# Fitting a minibinder to an anti-sigma factor antagonist

How can a small helical protein grip a surface that is partly greasy and partly charged? On this anti-sigma factor antagonist from Saccharothrix, leucines and a phenylalanine lie among hydroxyl groups, acids and arginines. A binder has to cover the nonpolar side chains without stranding polar groups away from both water and a partner.

Target sequence: MLDTSSKNDIVTVEATSYRGVPVLAVCGELDSTTIQPLRTGLSDQLDQRPPGLVLDLSGVTFMGSTGLQALADAIVRSRQSGTVLAVAAGHRAVLLPLGLTGLDGAVVVRPTVHDAVAAVLPR

Starting binder, 63 residues in three helices: SDDKILQAILSFKIRVLKPMEPDLKEFNKNEDDGSEEDLEEFLKKFEDYLRENLEDFLKKIAN

Predicted starting complex, target first:
């Protein structure tokens, strides 16, 4: 069992549900040393082919090329599985790199989890 | 396939951003409401880097 209470750079990925929609909540800095929990969480959810999935990046403090590539891979995978994927983010640390790379045009982006869940719910 | 083309385009822009990660991280630490000049300078560097890498990318998707 790893006790990581003294590490400040740990990424946490938590799978929850909101109004029947799976939500992956991510906190911390996304880089090559911290990315694997996110990749695993995305793969686990997308393998189940849910109708909708929300990736909550509101707790992410840095999103570099590794995190952006993980999201790009998830976008492609979601299209293949028929999953409507949405991202919840409202801050520069996520929004700027999404805009620079065009990822914000390839996936639904909303300011909050509530709005992102609303975007993926069936009518 | 359409998915392969989409992934190639996204991966290209992500690859172009990678060498600017130290600048991006520093820019986020020093966020300033009145610092439009810093954002413009960052965007210009990114556009220049995109242009420098565009020819190689176009050759890859053309084959």
């Amino acid at each position: 069992m790893l006790d990581t209470s003294s590490k400040n750079d740990i990424v946490t990925v938590e799978a929850t549900s909101y109004r029947g929609v799976p939500v992956l909540a991510v906190c911390g800095e996304l880089d090559s040393t911290t990315i694997q929990p996110l990749r695993t969480g995305l793969s686990d959810q997308l393998d189940q082919r849910p109708p909708g999935l929300v990736l909550d990046l509101s707790g992410v403090t840095f999103m570099g090329s590794t995190g952006l590539q993980a999201l790009a891979d998830a976008i492609v995978r979601s299209r293949q599985s028929g999953t409507v994927l949405a991202v919840a983010a409202g801050h520069r640390a996520v929004l700027l790199p999404l805009g620079l790379t065009g990822l914000d045009g390839a996936v639904v982006v909303r300011p909050t989890v509530h709005d992102a869940v609303a975007a993926v719910l069936p009518r | 396939s359409d998915d392969k083309i989409l992934q190639a385009i996204l991966s290209f822009k992500i690859r172009v951003l990678k060498p600017m990660e130290p600048d991006l991280k520093e820019f986020n630490k020093n966020e300033d409401d009145g610092s439009e000049e810093d954002l413009e300078e960052f965007l210009k560097k990114f556009e220049d880097y995109l242009r420098e890498n565009l020819e190689d990318f176009l050759k890859k998707i053309a084959n």

All structures and effects on binding here are computed, not measured, and reflect a prediction model's judgment of the interface. Each trial applies one or more substitutions to the reference, meaning the best design so far. Substituted positions always belong to the binder.

## Trial 1: positions 13, 25 and 27

With K to R at position 13, K to R at position 25 and F to I at position 27, predicted affinity increases. In helix 1, binder R13 keeps the lysine's contact with target T101 and adds a hydrogen bond to the backbone of target L100. In helix 2, R25 preserves a salt bridge to target E29 and packing against F62. I27 gives up the phenylalanine's contact with target L96 but stays against R92, now with a backbone hydrogen bond.

The new hydrogen bonds may explain the gain, though no single substitution can be credited. All three are carried into the new reference.

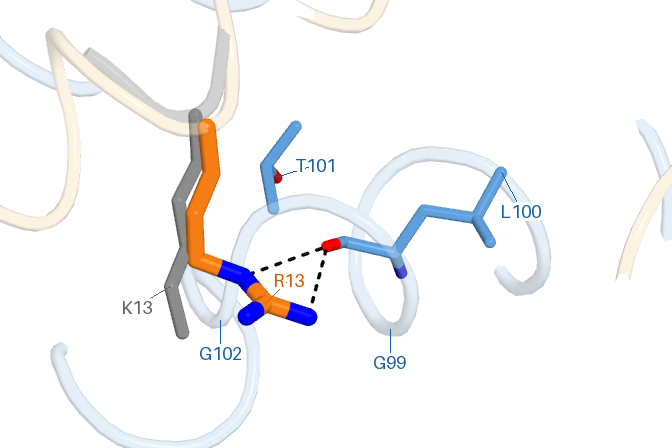
K to R at position 13 beside target L100 and T101, with the old side chain gray, the new one orange and target residues blue. Dashes in these pictures mark polar contacts in a single prediction; only those that persist from model to model count as bonds in the text.

## Trial 2: position 24

Changing L to I at position 24 reduces predicted binding. The leucine, in helix 2, rests against target F62 and L96, whereas isoleucine only grazes F62. The two are isomers, but isoleucine branches closer to the backbone, which probably leaves it badly shaped to span both partners. The reference keeps L24.

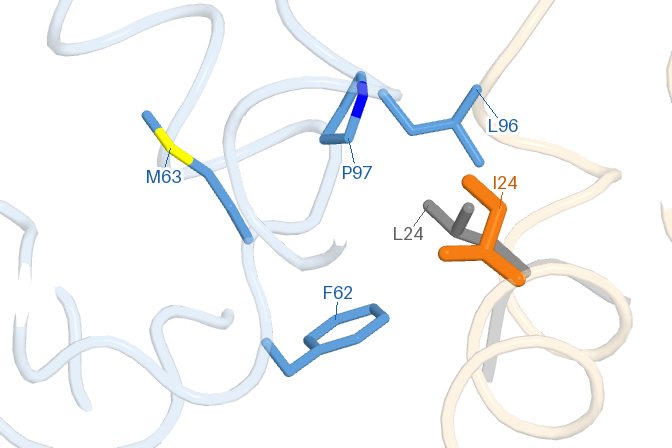
L to I at position 24, with target F62, M63, L96 and P97.

## Trial 3: position 10

With L to I at position 10, the binder is predicted to bind better. Both side chains pack against target L103 from helix 1, so the contacts do not explain the gain. A subtly closer fit is possible, and the contrast with position 24 shows how much one swap depends on its surroundings. I10 joins the reference.

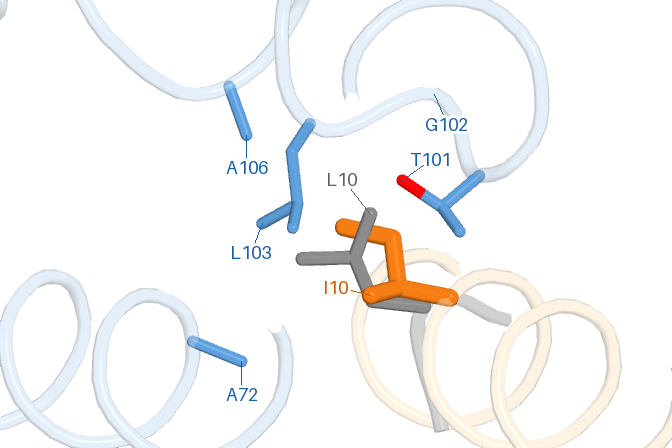
L to I at position 10, near target A72, L103 and A106.

## Trial 4: positions 17, 18 and 35

Combining L to H at position 17, K to D at position 18 and S to Q at position 35 sharply decreases predicted affinity. The variant cannot be placed reliably on the target, so only the old contacts offer clues. In helix 1, binder L17 lightly brushes target L68, P97, L100 and T101, while K18 lies against S65. Binder S35, in helix 3, has no consistent partner.

A polar histidine may suit that largely nonpolar patch poorly, and aspartate has much less reach than lysine. The cause is unresolved, and none of the three is kept.

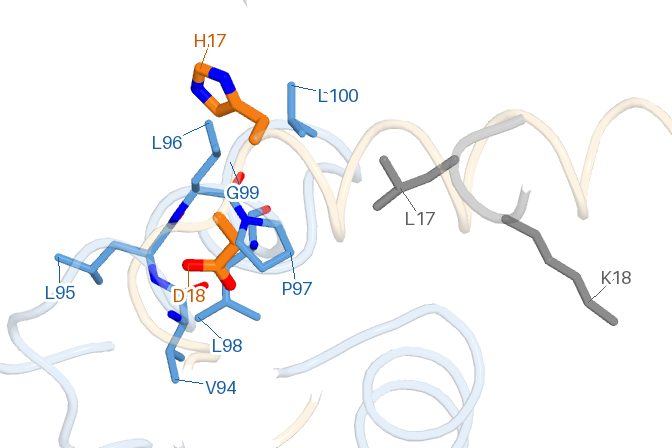
L to H at position 17 and K to D at position 18, overlaid on the earlier pose near target L96, P97 and L100.

## Trial 5: positions 21, 25 and 39

A variant with E to Y at position 21, R to Y at position 25 and L to F at position 39 is predicted to bind far worse. Its placement is too uncertain to assign contacts. In the reference, binder E21 packs against target F62 and G64 and hydrogen-bonds to S65, including its backbone. Binder R25 touches F62 and forms salt bridges with target E29 and D31, while L39, in helix 3, meets target L96.

Tyrosines cannot supply those charges, and three new rings may crowd the interface. The reference stands.

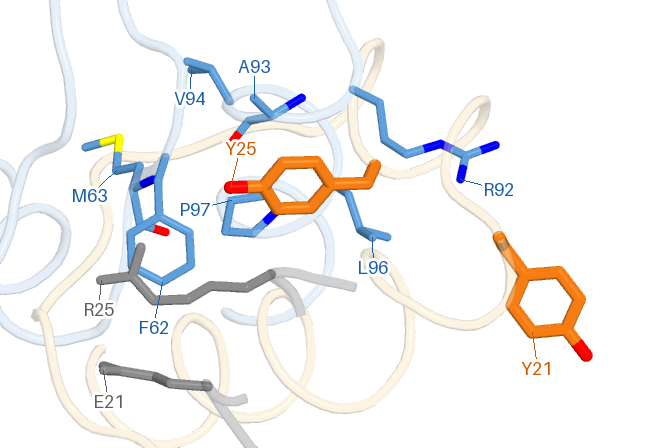
E to Y at position 21 and R to Y at position 25, superposed on the earlier pose near target F62, M63 and L96.

## Trial 6: positions 7, 11 and 30

After Q to E at position 7, S to Q at position 11 and N to G at position 30, predicted binding is essentially unchanged. In helix 1, the longer Q11 hydrogen-bonds to target Q69, which serine only skims, but E7 loosens the glutamine's contact with target V76. Loop position 30 has no regular partner in either form. Binder D3 also loses its salt bridge to target R79, and binder I14 its packing on Q69. Gains and losses may cancel, and the reference is retained.

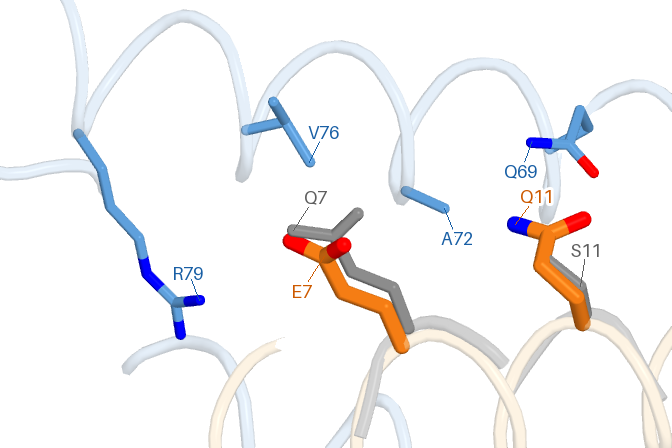
S to Q at position 11 and Q to E at position 7, with target Q69, A72, V76 and R79.

## Trial 7: position 28

Substituting N to S at position 28 leaves predicted affinity about the same. Either residue packs against target A93 from helix 2, although binder I27 no longer packs on target R92 in the variant. The asparagine's amide seems dispensable here, but serine offers no advantage and is not adopted.

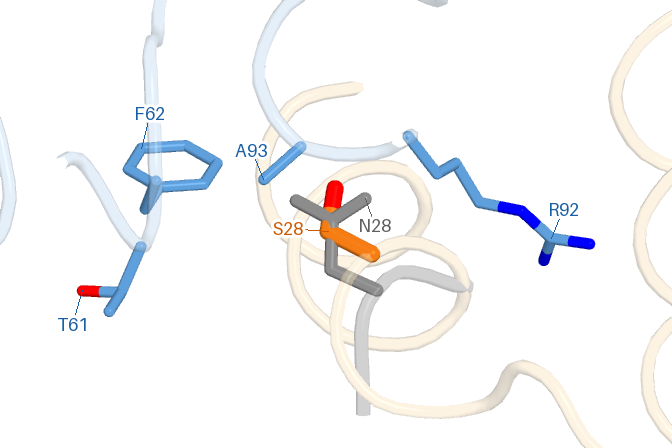
N to S at position 28, near target T61, F62, R92 and A93.

## Trial 8: position 46

For F to A at position 46, predicted affinity decreases steeply. The phenylalanine extends from helix 3 onto target L100, which alanine's methyl group hardly reaches. Binder I10 gains a contact with target G102, but R25 loses its salt bridge to target D31, and L39 slips off target L96. These distant changes suggest that the ring helps seat the binder as well as covering a leucine. F46 stays.

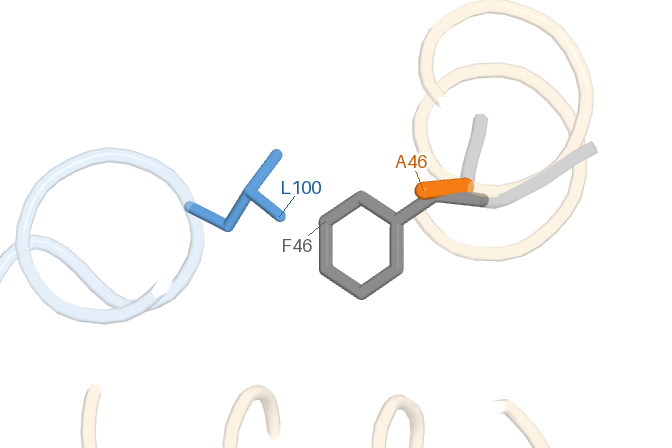
F to A at position 46, opposite target L100.

## Trial 9: positions 11, 34 and 46

Together, S to Q at position 11, G to V at position 34 and F to Y at position 46 make little difference to predicted binding. Binder Y46 preserves the packing on target L100 and adds a hydrogen bond to its backbone. Q11 again bonds to target Q69, and loop residue V34 reaches target R92. Against that, binder I14 loses its packing on Q69, and L24 and L39 lose theirs on target L96.

Tyrosine appears tolerated in this combination, plausibly because it retains the ring. The reference remains as it was.

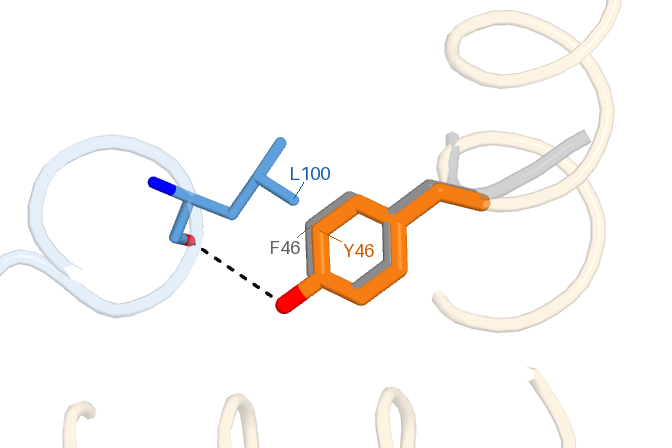
F to Y at position 46, beside target L100.

## Trial 10: position 43

With L to I at position 43, predicted affinity holds roughly steady. The leucine in helix 3 makes glancing contact with target L96 and L100, while isoleucine settles against L96. Binder L24 and L39 already cover that leucine, so further packing may add little. L43 is kept.

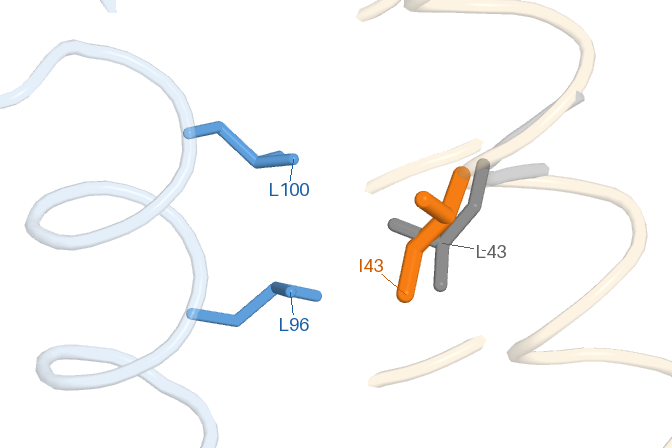
L to I at position 43, with target L96 and L100.

## Trial 11: position 46

The substitution F to I at position 46 greatly reduces predicted binding. Like alanine, isoleucine scarcely contacts target L100, and new packing between binder L17 and target P97 does not make up for it. Hydrophobicity alone seems insufficient: the results with alanine, tyrosine and isoleucine all fit a need for an aromatic ring's reach and breadth. The reference keeps phenylalanine.

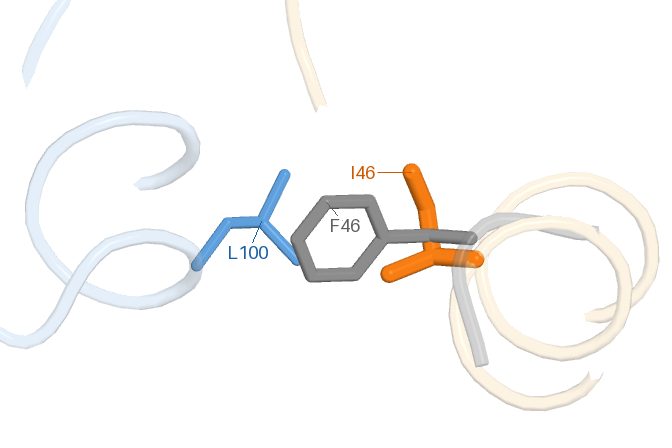
F to I at position 46, facing target L100.

## Trial 12: positions 14, 27 and 28

With I to Y at position 14, I to L at position 27 and N to E at position 28, the binder is predicted to bind much worse. Binder I14, in helix 1, nestles among target S65, L68, Q69 and T101. Tyrosine keeps S65 and L68 and hydrogen-bonds to the S65 backbone, but loses Q69 and T101. Binder L27 retains the backbone bond to target R92 without the packing, while E28 stays on A93 and gains a salt bridge to R92. Binder Q7 and L24 also lose their packing on target V76 and L96, respectively.

The bulky tyrosine may be displacing the binder, although its effect is not isolated. New polar bonds do not rescue this variant, and it is dropped.

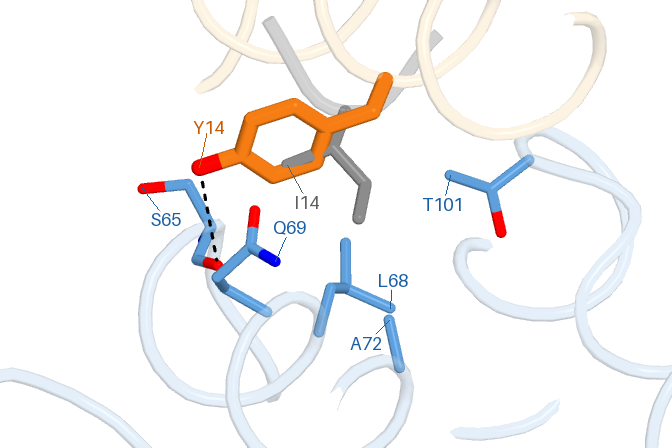
I to Y at position 14, among target S65, L68, Q69 and T101.

## Trial 13: position 31

Introducing E to P at position 31 has no clear effect on predicted affinity. The loop glutamate lies against target R92, whereas proline makes only marginal contact, and binder I27 loses its packing there too. Packing on this flexible arginine seems to matter little. The reference is unaltered.

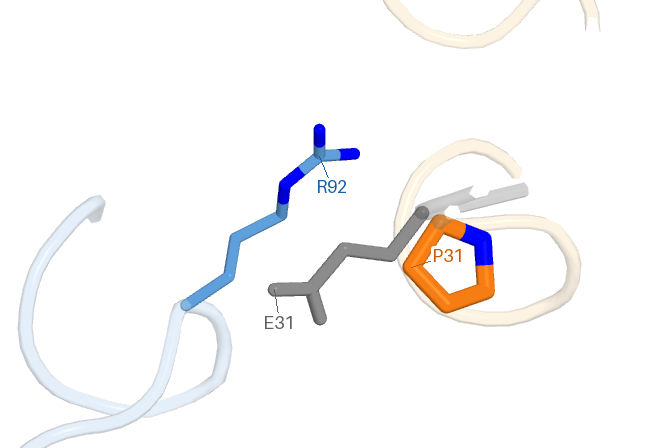
E to P at position 31, next to target R92.

## Trial 14: position 14

When the substitution is I to L at position 14, predicted affinity decreases. Leucine meets the same target residues, S65, L68, Q69 and T101, and binder L6 even gains a contact with target A106. The contacts therefore do not account for the loss. A preference for isoleucine's compact, early-branching shape would fit both this result and the tyrosine variant. I14 remains.

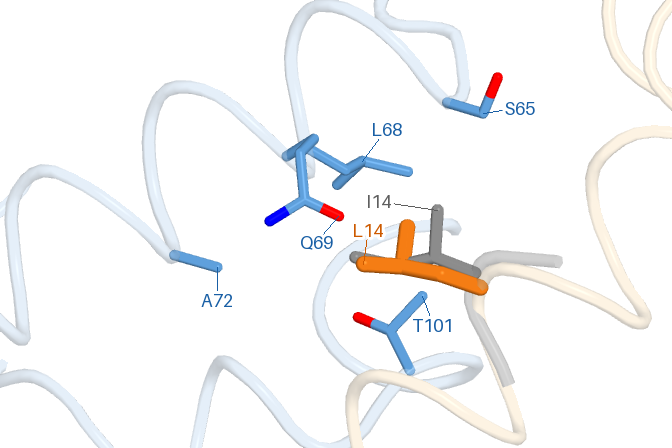
I to L at position 14, surrounded by target S65, L68, Q69 and T101.

## Trial 15: position 34

On its own, G to V at position 34 leaves predicted binding much as it was. Valine gives the loop a contact with target R92 that glycine lacks, and binder I10 picks up target G102. As in trial 9, binder L24 and L39 lose their packing on target L96, so valine may be trading one patch for another. It is not carried forward.

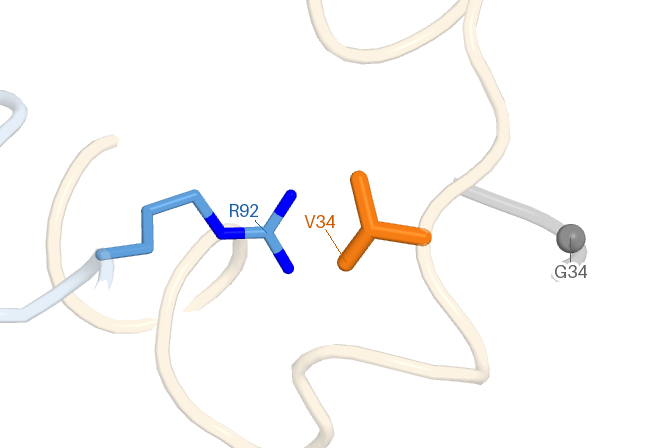
G to V at position 34 near target R92, with the old binder overlaid on the new pose.

## Trial 16: position 30

With N to G at position 30 alone, predicted affinity hardly moves. The asparagine has no lasting target contact, and glycine only just brushes target R92. This loop position probably lies outside the working interface, and the reference keeps N30.

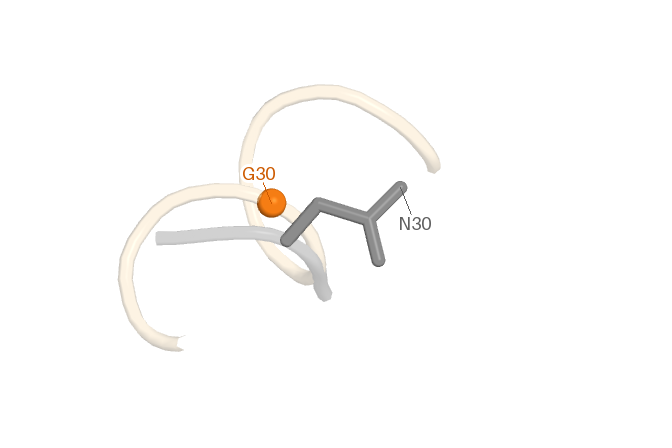
N to G at position 30, with no target residue close enough to be drawn.

## Trial 17: position 13

Making the substitution R to I at position 13 causes a large drop in predicted affinity. Isoleucine still packs against target T101, but its hydrocarbon side chain cannot hydrogen-bond to the backbone of target L100. This points to the arginine's long reach and polar tip as important, and suggests that it contributes to the gain in trial 1. R13 is retained.

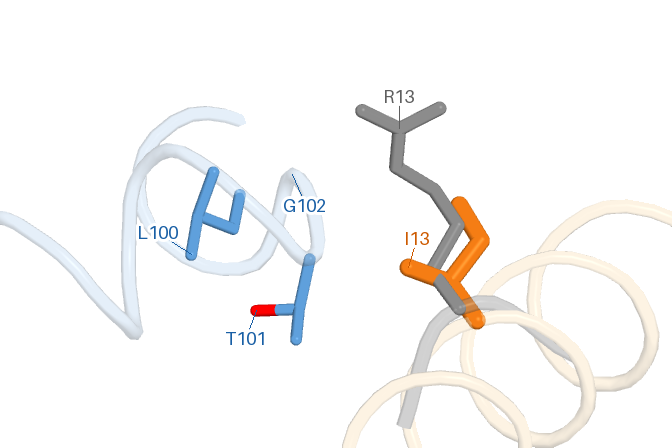
R to I at position 13, with target L100, T101 and G102.

## Trial 18: positions 13, 31 and 42

Given R to M at position 13, E to W at position 31 and F to V at position 42, predicted binding is strongly reduced. Methionine keeps the contact with target T101 but, like isoleucine, loses the bond to L100. Binder W31 only grazes target R92, and V42, in helix 3, gives up the phenylalanine's packing on target L100.

Elsewhere, binder L17 gains target P97 and N28 bonds to the backbone of target T61, while L24 loses its packing on target F62 and I27 its bond to R92. The weakened hold on L100 is a plausible cause, though the substitutions cannot be separated. The reference carries on unchanged.

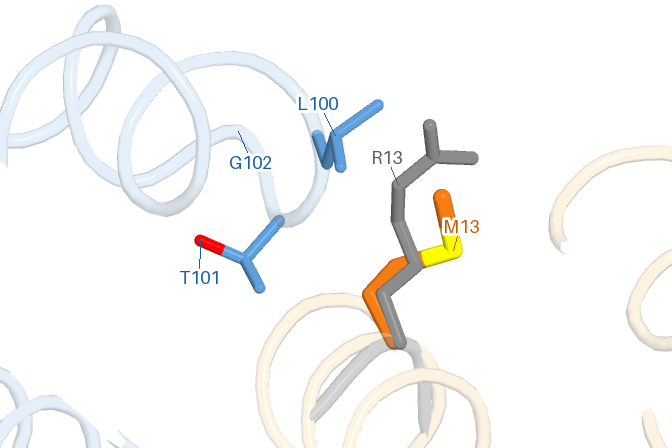
R to M at position 13, beside target L100, T101 and G102.

## Trial 19: positions 10, 11 and 42

For I to Y at position 10, S to F at position 11 and F to Y at position 42, predicted affinity falls dramatically. No dependable arrangement of the complex emerges. In the reference, binder I10 packs on target L103, S11 skims target Q69, and F42 covers target L100. Two adjacent rings may be too bulky for this face of helix 1, but the added hydroxyl at position 42 could also contribute. The variant is discarded.

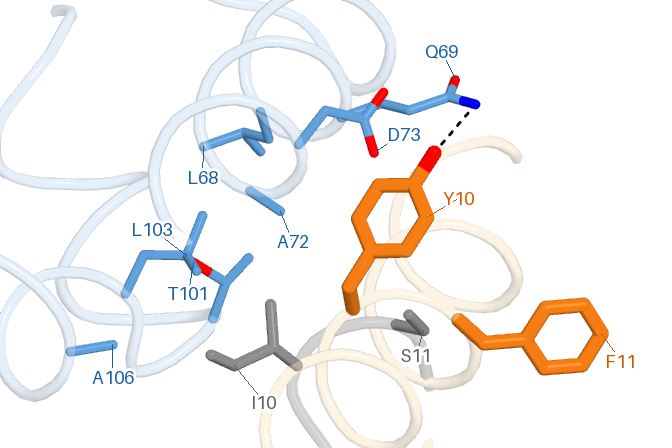
I to Y at position 10 and S to F at position 11, near target Q69, A72 and L103.

## The resulting design

The best design is the reference established in trial 3. It carries L to I at position 10, K to R at positions 13 and 25, and F to I at position 27. Its interface is modelled with confidence, and it is predicted to bind far better than the starting binder.

Final sequence: SDDKILQAIISFRIRVLKPMEPDLREINKNEDDGSEEDLEEFLKKFEDYLRENLEDFLKKIAN

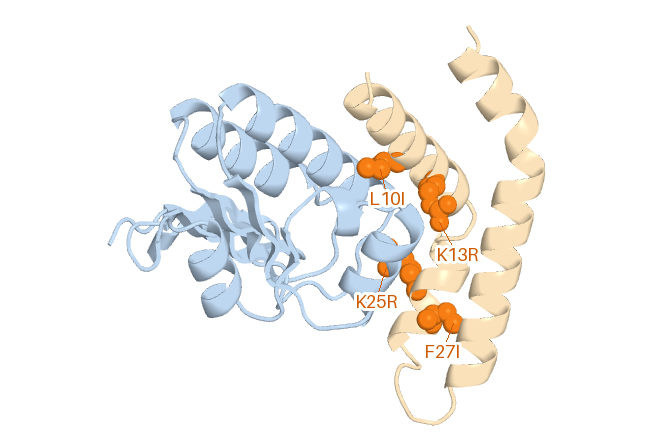
The whole final complex, with the target pale blue, the binder pale orange and side chains that differ from the start as orange spheres.

## What this target wants from a binder

The predictions favor a firm hold on target L100. At binder position 13, that means arginine, which hydrogen-bonds to the target backbone while packing on T101. At position 46 it means an aromatic ring, with phenylalanine supported best and tyrosine tolerated in combination. Binder F42 covers the same leucine, though it is never tested alone.

Aliphatic positions appear to need particular shapes: isoleucine at 10 against target L103, isoleucine at 14 among target S65, L68, Q69 and T101, and leucine at 24 across target F62 and L96. Binder E21, bonded to target S65, and R25, paired with target E29 and D31, supply well-matched polar contacts, although their individual contributions are unresolved. Binder positions 28, 30, 31, 34 and 43 accept the single substitutions tried with no predicted benefit.

The predictions argue against a purely hydrophobic residue at 13, a small or aliphatic one at 46, and adding several bulky rings to the interface at once. An extra contact is no guarantee of better predicted binding, especially when existing packing is lost along the way.